The target is ribosome-binding factor A.

Target sequence: MSAERALRVAQSIKKELAEMIRRDLKDPRLSVSGLISITEVECSPDLRAVKVFVSIFGQGDRQAIMDALNEQAGYIRGEICRRLKLRFAPELSFKLDDSLERGSKVADLLGKISRGEV

Starting minibinder sequence: SKASILRRLQEAIETLKAQIKDMKKALKKLKSPKKRRQLREVIKVVKRELRKTIKFKKKAKKHFSYEPAWAFRDRHNKILNNALERLEEVVYGN

A model of the two together, with the target as the first chain:
């Protein structure tokens, strides 16, 4: 399996997941704020393992959102396999990408120190 | 992709450098000896992680593999989330 094909498939998965989260998944936990973003999709070279990195903007319950995605992983993998006509349904793993939130929190805390609020 | 992962590693390097600089400036404003010691320890952890990230990016550029990159990302995030918790203790703790 070529690295170029794995990259194209990863990009296609990212697009389809974004559409599914926006329009097709009916879980109430996924409709809050509407600010769920797929930041990165990485496929193994054989397309059997897919890691999906998710960023959640706003004050929504991040754990509930991640739980909803993981509970629906079976449905999502089946739909991805069907829509992209993959030979095997990939094993999906959803990971929270909290790096932007962490950076914002660090900046806020250091700001408090610098303003003498500590 | 390889390019995406290398870009994210470089962004992490720049973020950590900026955070270390800001933490050193904050250390100058902090009066409590206990809180100063705590912040110094956070700086130490983040400096170590910066060095490891630079080394890992160089290695990944020469010999790229997805699984080590994913493992590095998981470890990296755990270390930095722990560092954030310690920074919260500086600000909100006694």
């Amino acid at each position: 399996m070529s690295a170029e094909r794995a990259l194209r498939v990863a990009q296609s998965i990212k697009k389809e997941l974004a559409e599914m989260i926006r329009r097709d998944l009916k879980d109430p936990r996924l409709s809050v704020s509407g600010l769920i973003s797929i930041t990165e999709v990485e496929c193994s070279p054989d397309l059997r393992a897919v890691k999906v990195f998710v960023s959640i903007f706003g004050q929504g319950d991040r754990q509930a959102i991640m739980d909803a995605l993981n509970e629906q992983a079976g449905y999502i993998r089946g739909e991805i396999c069907r829509r992209l006509k993959l030979r095997f349904a990939p094993e999906l793993s959803f990971k929270l990408d909290d790096s932007l939130e962490r950076g914002s929190k660090v900046a806020d805390l250091l700001g408090k120190i610098s303003r003498g609020e500590v | 992709s390889k390019a995406s992962i290398l870009r994210r590693l470089q962004e992490a390097i720049e973020t950590l450098k900026a955070q270390i600089k800001d933490m050193k400036k904050a250390l100058k404003k902090l009066k409590s000896p206990k809180k100063r010691r705590q912040l110094r320890e956070v700086i130490k952890v983040v400096k170590r992680e910066l060095r490891k990230t630079i080394k890992f990016k160089k290695k990944a550029k020469k010999h790229f593999s997805y699984e080590p990159a994913w493992a590095f990302r998981d470890r990296h995030n755990k270390i930095l989330n722990n560092a954030l918790e310690r920074l919260e203790e500086v600000v909100y703790g006694n």

All structures here are predicted, and every binding outcome is computed from them rather than measured.

## Candidate 1

Q: In the starting binder's third helix, Trp70 rests against target Lys51, and Arg73 forms salt bridges with target Glu40 and Asp97 while lying against Phe53. Binder Asn77 and Asn81 hydrogen-bond to target Arg102, with Asn81 also bonding to Asp98. Should W70E, R73L, N77Y and N81Y go into the affinity-maturation round?

A: No; they are predicted to undermine binding, so the starting design remains the running best. Glu70 gains a salt bridge to target Lys51, but Leu73 has no steady partner and both tyrosines only graze Arg102. The new pairing probably cannot repay the loss of so many polar contacts.

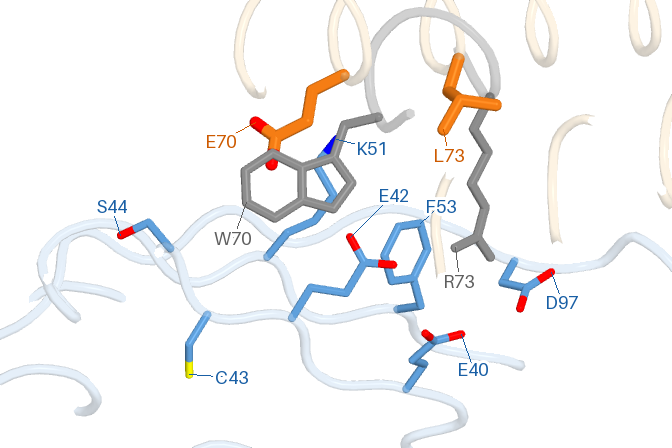
W70E and R73L near target Glu40, Lys51, Phe53 and Asp97, with old side chains gray, new ones orange and target residues blue. Only one of the repeated predictions is pictured each time, with dashes for its possible hydrogen bonds; the text goes by what most predictions agree on, which may be fewer bonds.

## Candidate 2

Q: Binder Glu67, early in the third helix, has no steady target contact, while Asn77 hydrogen-bonds to target Arg102. Does the variant with E67F and N77D show enhanced predicted affinity over the running best?

A: No, it is comparable, and neither substitution is kept. Phe67 also finds no partner. Asp77 forms a salt bridge with target Arg102 but sits near the negatively charged Asp98, so attraction and repulsion may roughly cancel.

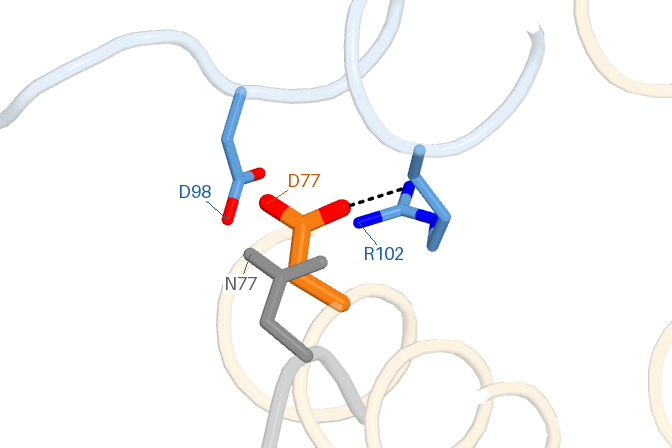
N77D beside target Asp98 and Arg102.

## Candidate 3

Q: Binder Ser65, in a loop, has no steady target contact. In the third helix, Tyr66 brushes target Glu42 and Cys43, while Asn77 hydrogen-bonds to target Arg102 and Leu80 packs against it. How do S65D, Y66I, N77D and L80M affect the predicted thermodynamic favourability of binding?

A: It goes up, and all four enter the running best. Ile66 settles against target Ser44, Asp77 again pairs with Arg102 near Asp98, and Met80 keeps the Arg102 contact. Binder Asp65 stays unengaged, while Trp70 gains a hydrogen bond to target Glu42. A closer fit around position 66 may help, though no substitution is isolated.

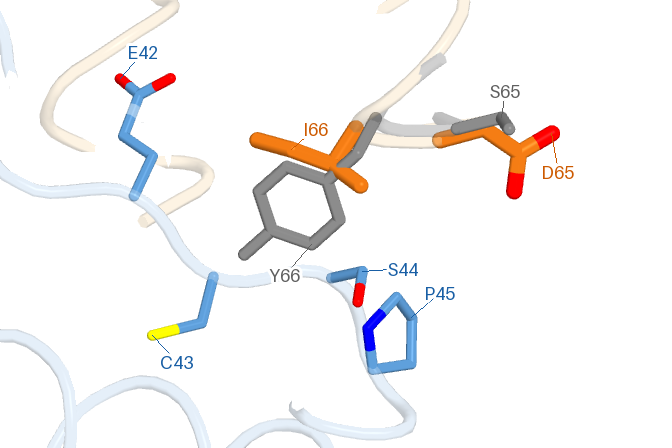
Y66I and S65D with target Glu42, Cys43, Ser44 and Pro45.

## Candidate 4

Q: Binder Ile66 rests on target Ser44, and Asp77 pairs with target Arg102 near Asp98. Before I put I66E and D77N on the order sheet, are they expected to hurt binding?

A: Yes, predicted binding suffers, and both are dropped. Glu66 only skims target Cys43 and Ser44, and Asn77 trades the salt bridge for a hydrogen bond. Looser packing, the lost charge pair or both could be responsible.

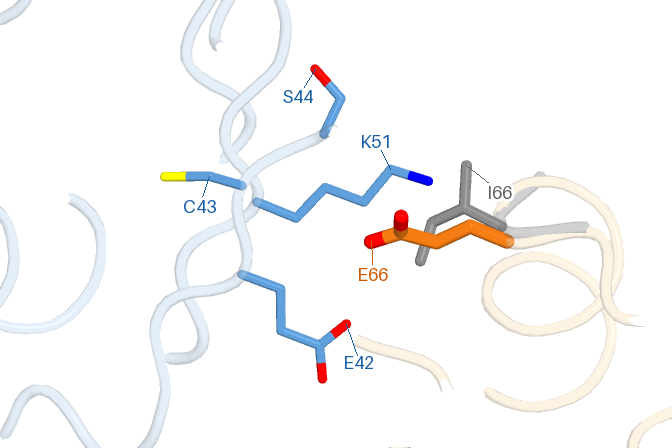
I66E near target Glu42, Cys43, Ser44 and Lys51, with the old binder laid onto the new pose.

## Candidate 5

Q: Binder Ile66 touches target Ser44, and Arg73 engages target Phe53 and Asp97. Along the same helix, Asp74 pairs with target Lys95 and Met80 lies against target Arg102. How would you characterise the predicted outcome of I66R, R73V, D74Y and M80E?

A: Impaired binding is predicted, so the running best stands. Tyr74 reaches target Phe53 and Glu80 still lies against Arg102, but binder Arg66 makes only glancing contact and Val73 disengages. Losing the salt bridges to target Asp97 and Lys95 plausibly outweighs the new aromatic contact.

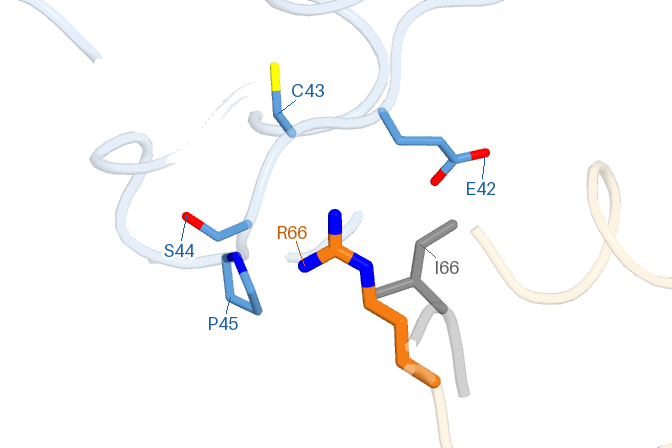
I66R with target Glu42, Cys43, Ser44 and Pro45.

## Candidate 6

Q: Binder Ile5, in the first helix, lies against target Glu42. Leu87, in the third, meets Val106, Leu109 and Leu110 on a target helix. Should I5T and L87M go into the affinity-maturation round?

A: Yes; together they are predicted to boost binding, and both are carried forward. Thr5 only grazes target Glu42, Met87 keeps the same hydrophobic partners, and binder Val91 and Tyr92 now reach target Lys112. Flexible methionine may let the helices settle differently, or threonine may better suit polar surroundings; the contacts do not decide.

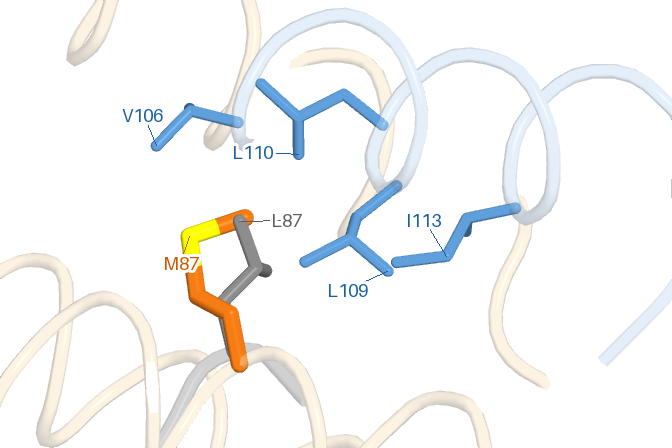
L87M against target Val106, Leu109, Leu110 and Ile113.

## Candidate 7

Q: Binder Lys29, ending the first helix, brushes target Ile113 and Ser114. Binder Ile66 rests on target Ser44, which Glu67 just reaches. Does the variant with K29M, I66A and E67P show enhanced predicted affinity over the running best?

A: No, it is greatly diminished, and the candidate is discarded. Met29 packs against target Ile113 and Ser114, but Ala66 and Pro67 make no steady contact, and binder Trp70 loses target Cys43, Ser44 and Ala49. A shorter side chain beside a backbone-restricting proline may disturb how the third helix sits.

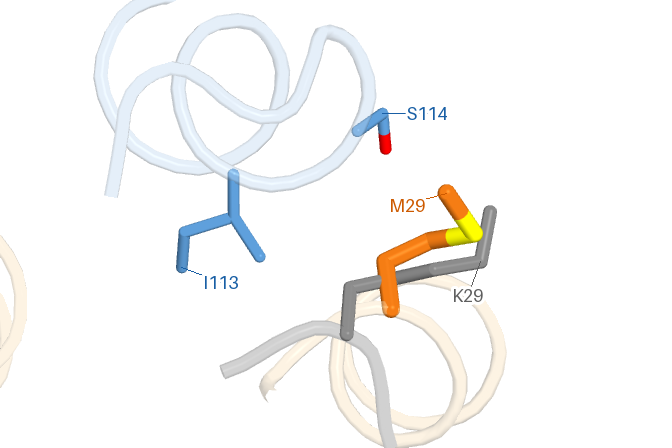
K29M beside target Ile113 and Ser114.

## Candidate 8

Q: Binder Arg8, in the first helix, forms salt bridges with target Glu40 and Glu42. Loop residue Leu30 touches target Ile113 and Val118, and Arg73 engages target Glu40, Asp97 and Phe53. How do R8M, L30I and R73I affect the computed favourability of binding?

A: It goes down sharply, and none is kept. Met8 loses steady contact, Ile30 retains only target Ile113, and Ile73 scarcely reaches Phe53. The likeliest cost is leaving the target's acidic patch without either arginine, since hydrophobic side chains cannot replace salt bridges.

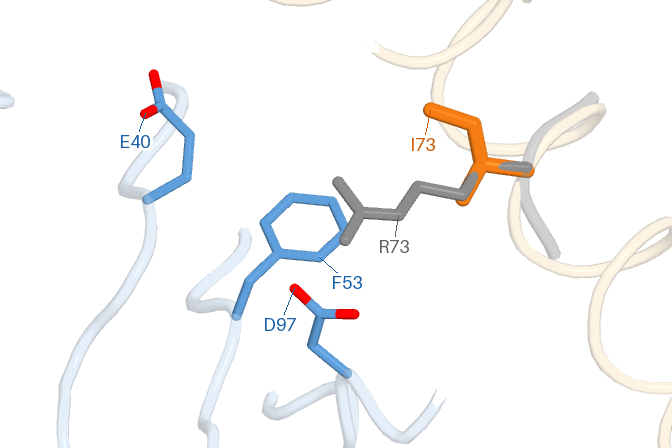
R73I near target Glu40, Phe53 and Asp97.

## Candidate 9

Q: Binder Lys29 brushes target Ile113 and Ser114, and Leu30 rests on Ile113 and Val118. In the binder's third helix, Asp74 grazes target Lys95 and Leu84 lies against target Arg102 and Lys105. Before I order K29V, L30V, D74V and L84Y, are they expected to hurt binding?

A: Yes, predicted binding suffers severely, and the running best stays. The binder cannot be placed reliably, so its new contacts are unknown. Valine's poor helix-forming tendency and tyrosine's bulk are possible causes.

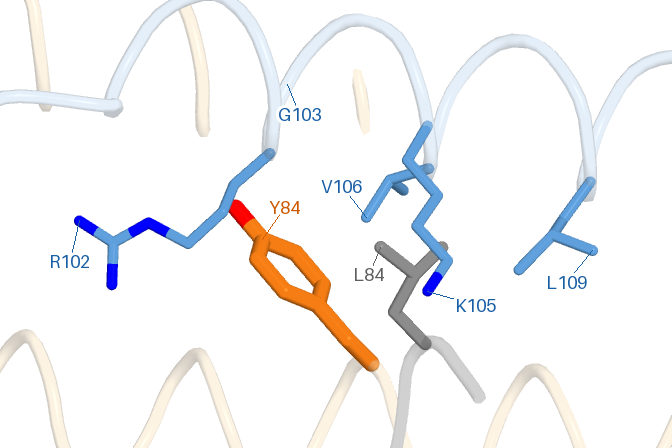
L84Y with target Arg102, Lys105, Val106 and Leu109.

## Candidate 10

Q: Binder Lys29 skims target Ile113 and Ser114, and Ile66 touches target Ser44. Binder Trp70 hydrogen-bonds to target Glu42 and covers Cys43, Ser44, Ala49 and Lys51, while Val91 sits among target Leu109, Lys112, Ile113 and Val118. What is the predicted outcome of K29L, I66T, W70E and V91W?

A: Greatly impaired binding is predicted, and all four are dropped. No dependable bound arrangement emerges. Removing a broad aromatic surface at one site while crowding another could explain this.

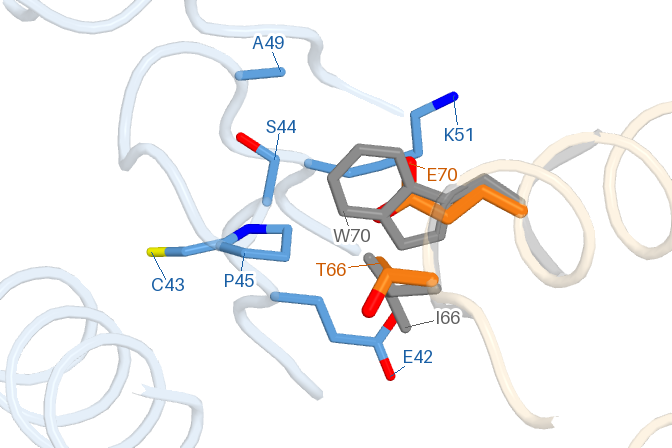
W70E and I66T near target Glu42, Ser44, Ala49 and Lys51, with the variant laid onto the earlier design's pose.

## Candidate 11

Q: Binder Ala26, in the first helix, touches target Ile113. Met80 lies against target Arg102, and Val91 meets target Leu109, Lys112, Ile113 and Val118. Should A26Q, M80H and V91Y go into the affinity-maturation round?

A: No; they are predicted to undermine binding badly and are left out. The complex is too uncertain to read contacts from. Positions 26 and 91 both face target Ile113, so enlarging them together may hold the helices apart.

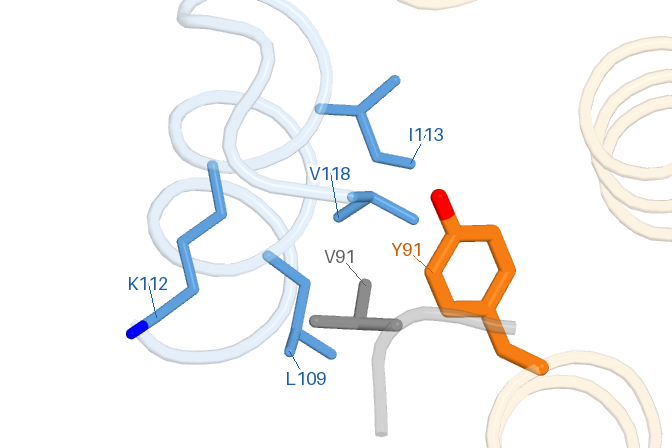
V91Y near target Leu109, Lys112, Ile113 and Val118, overlaid on the earlier design's pose.

## Candidate 12

Q: Binder Ala26 touches target Ile113, Asp77 pairs with target Lys95 and Arg102 near Asp98, and Asn81 hydrogen-bonds to target Asp98 and Arg102. Does the variant with A26M, D77Q and N81E show enhanced modelled affinity over the running best?

A: No, it is much diminished, and nothing carries forward. Without a reliable placement, any reason is tentative. Gln77 lacks the charge for salt bridges, Glu81 could repel target Asp98, and Met26 needs more room than alanine.

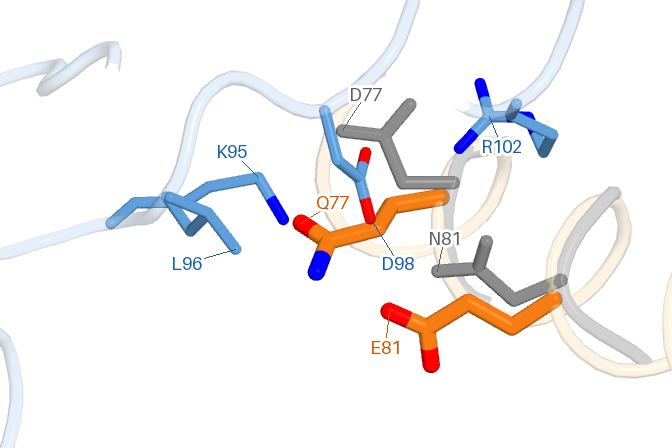
D77Q and N81E near target Lys95, Asp98 and Arg102, overlaid on the earlier design's pose.

## Candidate 13

Q: In the binder's first helix, Arg8 pairs with target Glu40 and Glu42, and Gln19 rests on target Val106. Binder Asp74 grazes target Lys95, and Met87 meets target Val106, Leu109 and Leu110. How do R8N, Q19A, D74Q and M87F affect the predicted thermodynamic favourability of binding?

A: It falls steeply, leaving the running best unchanged. Where this binder would sit is unclear. Lost salt bridges and a rigid ring replacing flexible methionine may both contribute.

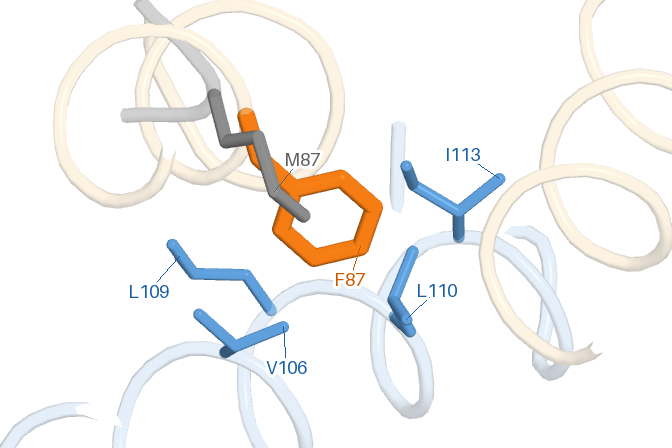
M87F near target Val106, Leu109, Leu110 and Ile113, overlaid on the earlier design's pose.

## Candidate 14

Q: Binder Leu30 touches target Ile113 and Val118, and Lys35, in the second helix, also reaches Val118. Binder Leu84 lies against target Arg102 and Lys105. Before L30Y, K35W and L84Q go on the order sheet, are they expected to hurt binding?

A: Yes, predicted binding suffers greatly, and they are set aside. There is no trustworthy complex to inspect. The aromatic rings might crowd the end of the target chain, while glutamine offers less hydrophobic surface than leucine.

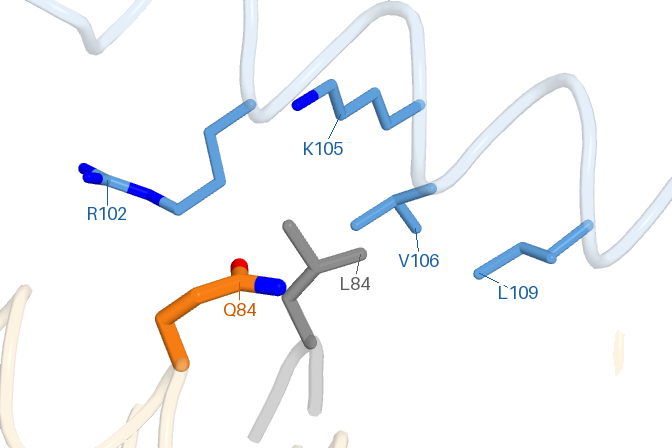
L84Q near target Arg102, Lys105, Val106 and Leu109, overlaid on the earlier design's pose.

## Candidate 15

Q: Binder Arg8 pairs with target Glu40 and Glu42. In the third helix, Glu67 brushes target Ser44, Lys78 has no steady partner, and Met87 meets target Val106, Leu109 and Leu110. How would you characterise the predicted outcome of R8N, E67F, K78A and M87L?

A: Modelled binding is impaired, so the running best holds. Leu87 keeps methionine's partners, Phe67 only grazes target Ala3, and Asn8 and Ala78 make no steady contact. The lost Arg8 salt bridges are a likely cost, along with lost hydrogen bonds from binder Trp70 to target Glu42 and from binder Asn81 to target Asp98.

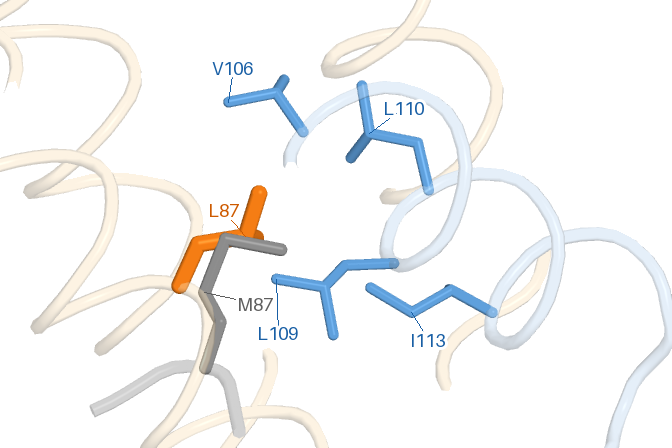
M87L against target Val106, Leu109, Leu110 and Ile113.

## Candidate 16

Q: Binder Glu67 brushes target Ser44, neighbouring Pro68 has no steady target contact, and Met87 meets target Val106, Leu109 and Leu110. Should E67F, P68K and M87L go into the affinity-maturation round?

A: Yes; they are predicted to boost binding, and all three join the running best. Phe67 now packs against target Ser44 and Ala49, Lys68 stays unengaged, and Leu87 keeps the same partners. Phe67 lacks this packing in candidates 2 and 15, which both retain Pro68. Replacing the proline may help position the ring, although those candidates also differ elsewhere.

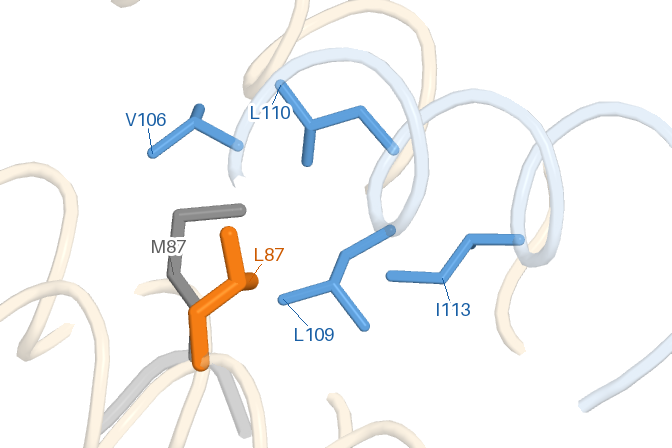
M87L beside target Val106, Leu109, Leu110 and Ile113.

## Candidate 17

Q: Binder Ile66 now rests on target Glu42. Trp70 hydrogen-bonds to that glutamate and packs across it and target Cys43, Ala49 and Lys51. Does the variant with I66L and W70Q show enhanced predicted affinity over the running best?

A: No, it is strongly diminished, and neither substitution is kept. Leu66 only skims target Glu42, Gln70 scarcely reaches Glu42 and Lys51, and binder Phe67 loses target Ser44. Glutamine probably cannot replace tryptophan's broad ring, though the altered branching at position 66 may also matter.

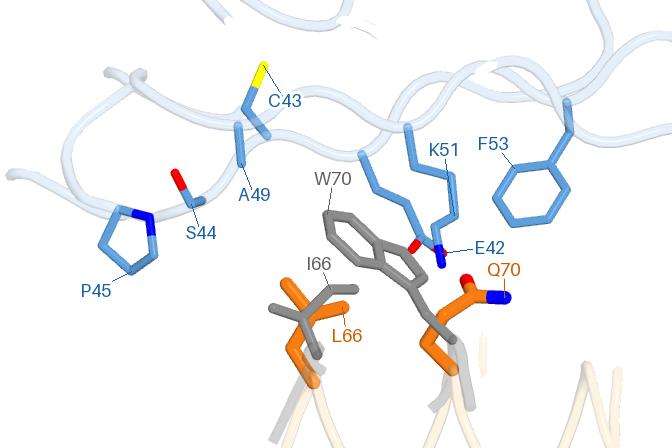
W70Q and I66L with target Glu42, Cys43, Ser44, Ala49 and Lys51.

## Candidate 18

Q: In the binder's first helix, Gln19 rests on target Val106 and Asp22 grazes target Leu110. Binder Arg73 engages target Phe53 and Asp97, and Val91 meets target Leu109, Ile113 and Val118. How do Q19Y, D22I, R73L and V91I affect the computed favourability of binding?

A: It goes down, and the running best stays. Tyr19 and Ile91 keep their predecessors' partners and Ile22 packs against target Leu110, but Leu73 loses steady contact. The added hydrophobic packing seems insufficient to replace the arginine's interactions.

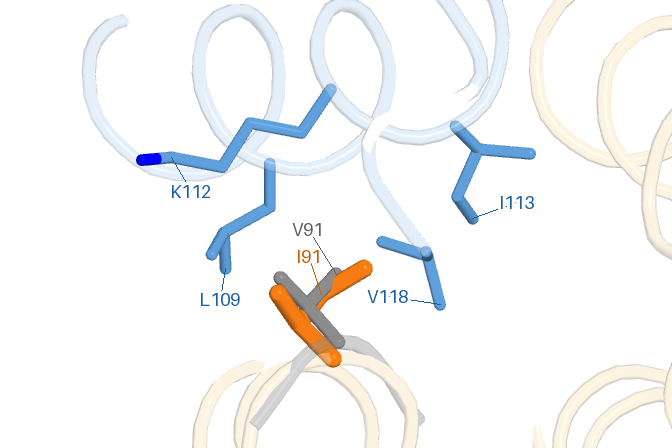
V91I among target Leu109, Lys112, Ile113 and Val118.

## Candidate 19

Q: Binder Ile66 rests on target Glu42. Tyr92, late in the third helix, lies against target Leu109 and hydrogen-bonds to Lys112. Before I order I66Y and Y92N, are they expected to hurt binding?

A: Yes, predicted binding suffers heavily, and both are dropped. Tyr66 shifts its contact to target Pro45, and Asn92 finds no steady partner. The pair may loosen both ends of the third helix, but their effects cannot be separated.

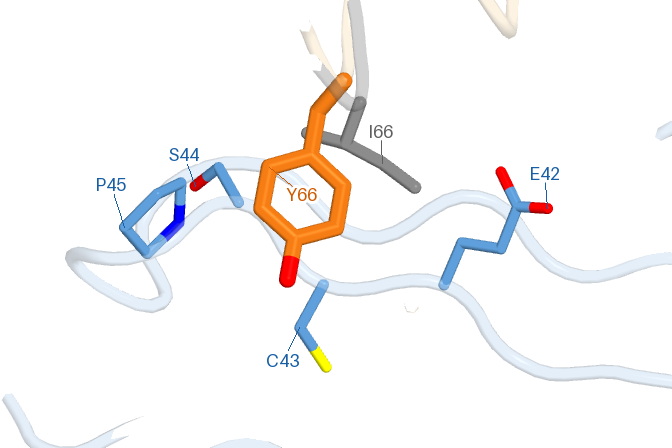
I66Y with target Glu42, Cys43, Ser44 and Pro45.

## What this target wants

The overall best is candidate 16, predicted to bind far better than the starting design, with a confidently modelled interface. It carries I5T, S65D, Y66I, E67F, P68K, N77D and L80M.

Final sequence: SKASTLRRLQEAIETLKAQIKDMKKALKKLKSPKKRRQLREVIKVVKRELRKTIKFKKKAKKHFDIFKAWAFRDRHDKIMNNALERLEEVVYGN

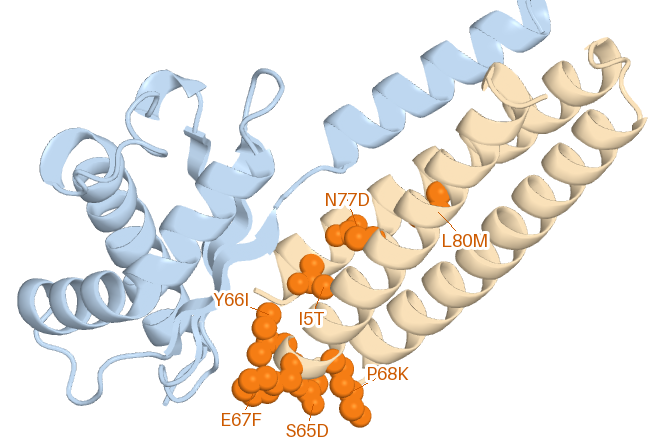
The whole final complex, with the target pale blue, the binder pale orange and side chains that differ from the start as orange spheres.

Every candidate combines substitutions, so preferences at single positions are inferences. Against the target's strands and adjoining loop, the predictions favor hydrophobic and aromatic side chains: binder Ile66, Phe67 and Trp70 together cover target Glu42, Cys43, Ser44, Ala49 and Lys51, perhaps helped by removing the binder's proline at 68.

They also favor complementary charges. Binder Arg8 and Arg73 meet target Glu40, Glu42 and Asp97, while binder Asp74 and Asp77 meet target Lys51, Lys95 and Arg102. Neutral Asn81 on the binder hydrogen-bonds to both target Asp98 and Arg102.

Along the target helix from Arg102 to Ser114, and at Val118 beyond it, the predictions favor small or medium nonpolar side chains: binder Met23, Ala26, Leu30, Met80, Leu84, Val91 and either leucine or methionine at 87, with Tyr92 at the edge.

The changes to avoid, on these predictions, are removing the binder's arginine at 8 or 73, replacing Ile66, exchanging Trp70 or Tyr92 for smaller polar residues, disrupting the polar pair at 77 and 81, and adding much bulk at 26, 30, 84 or 91.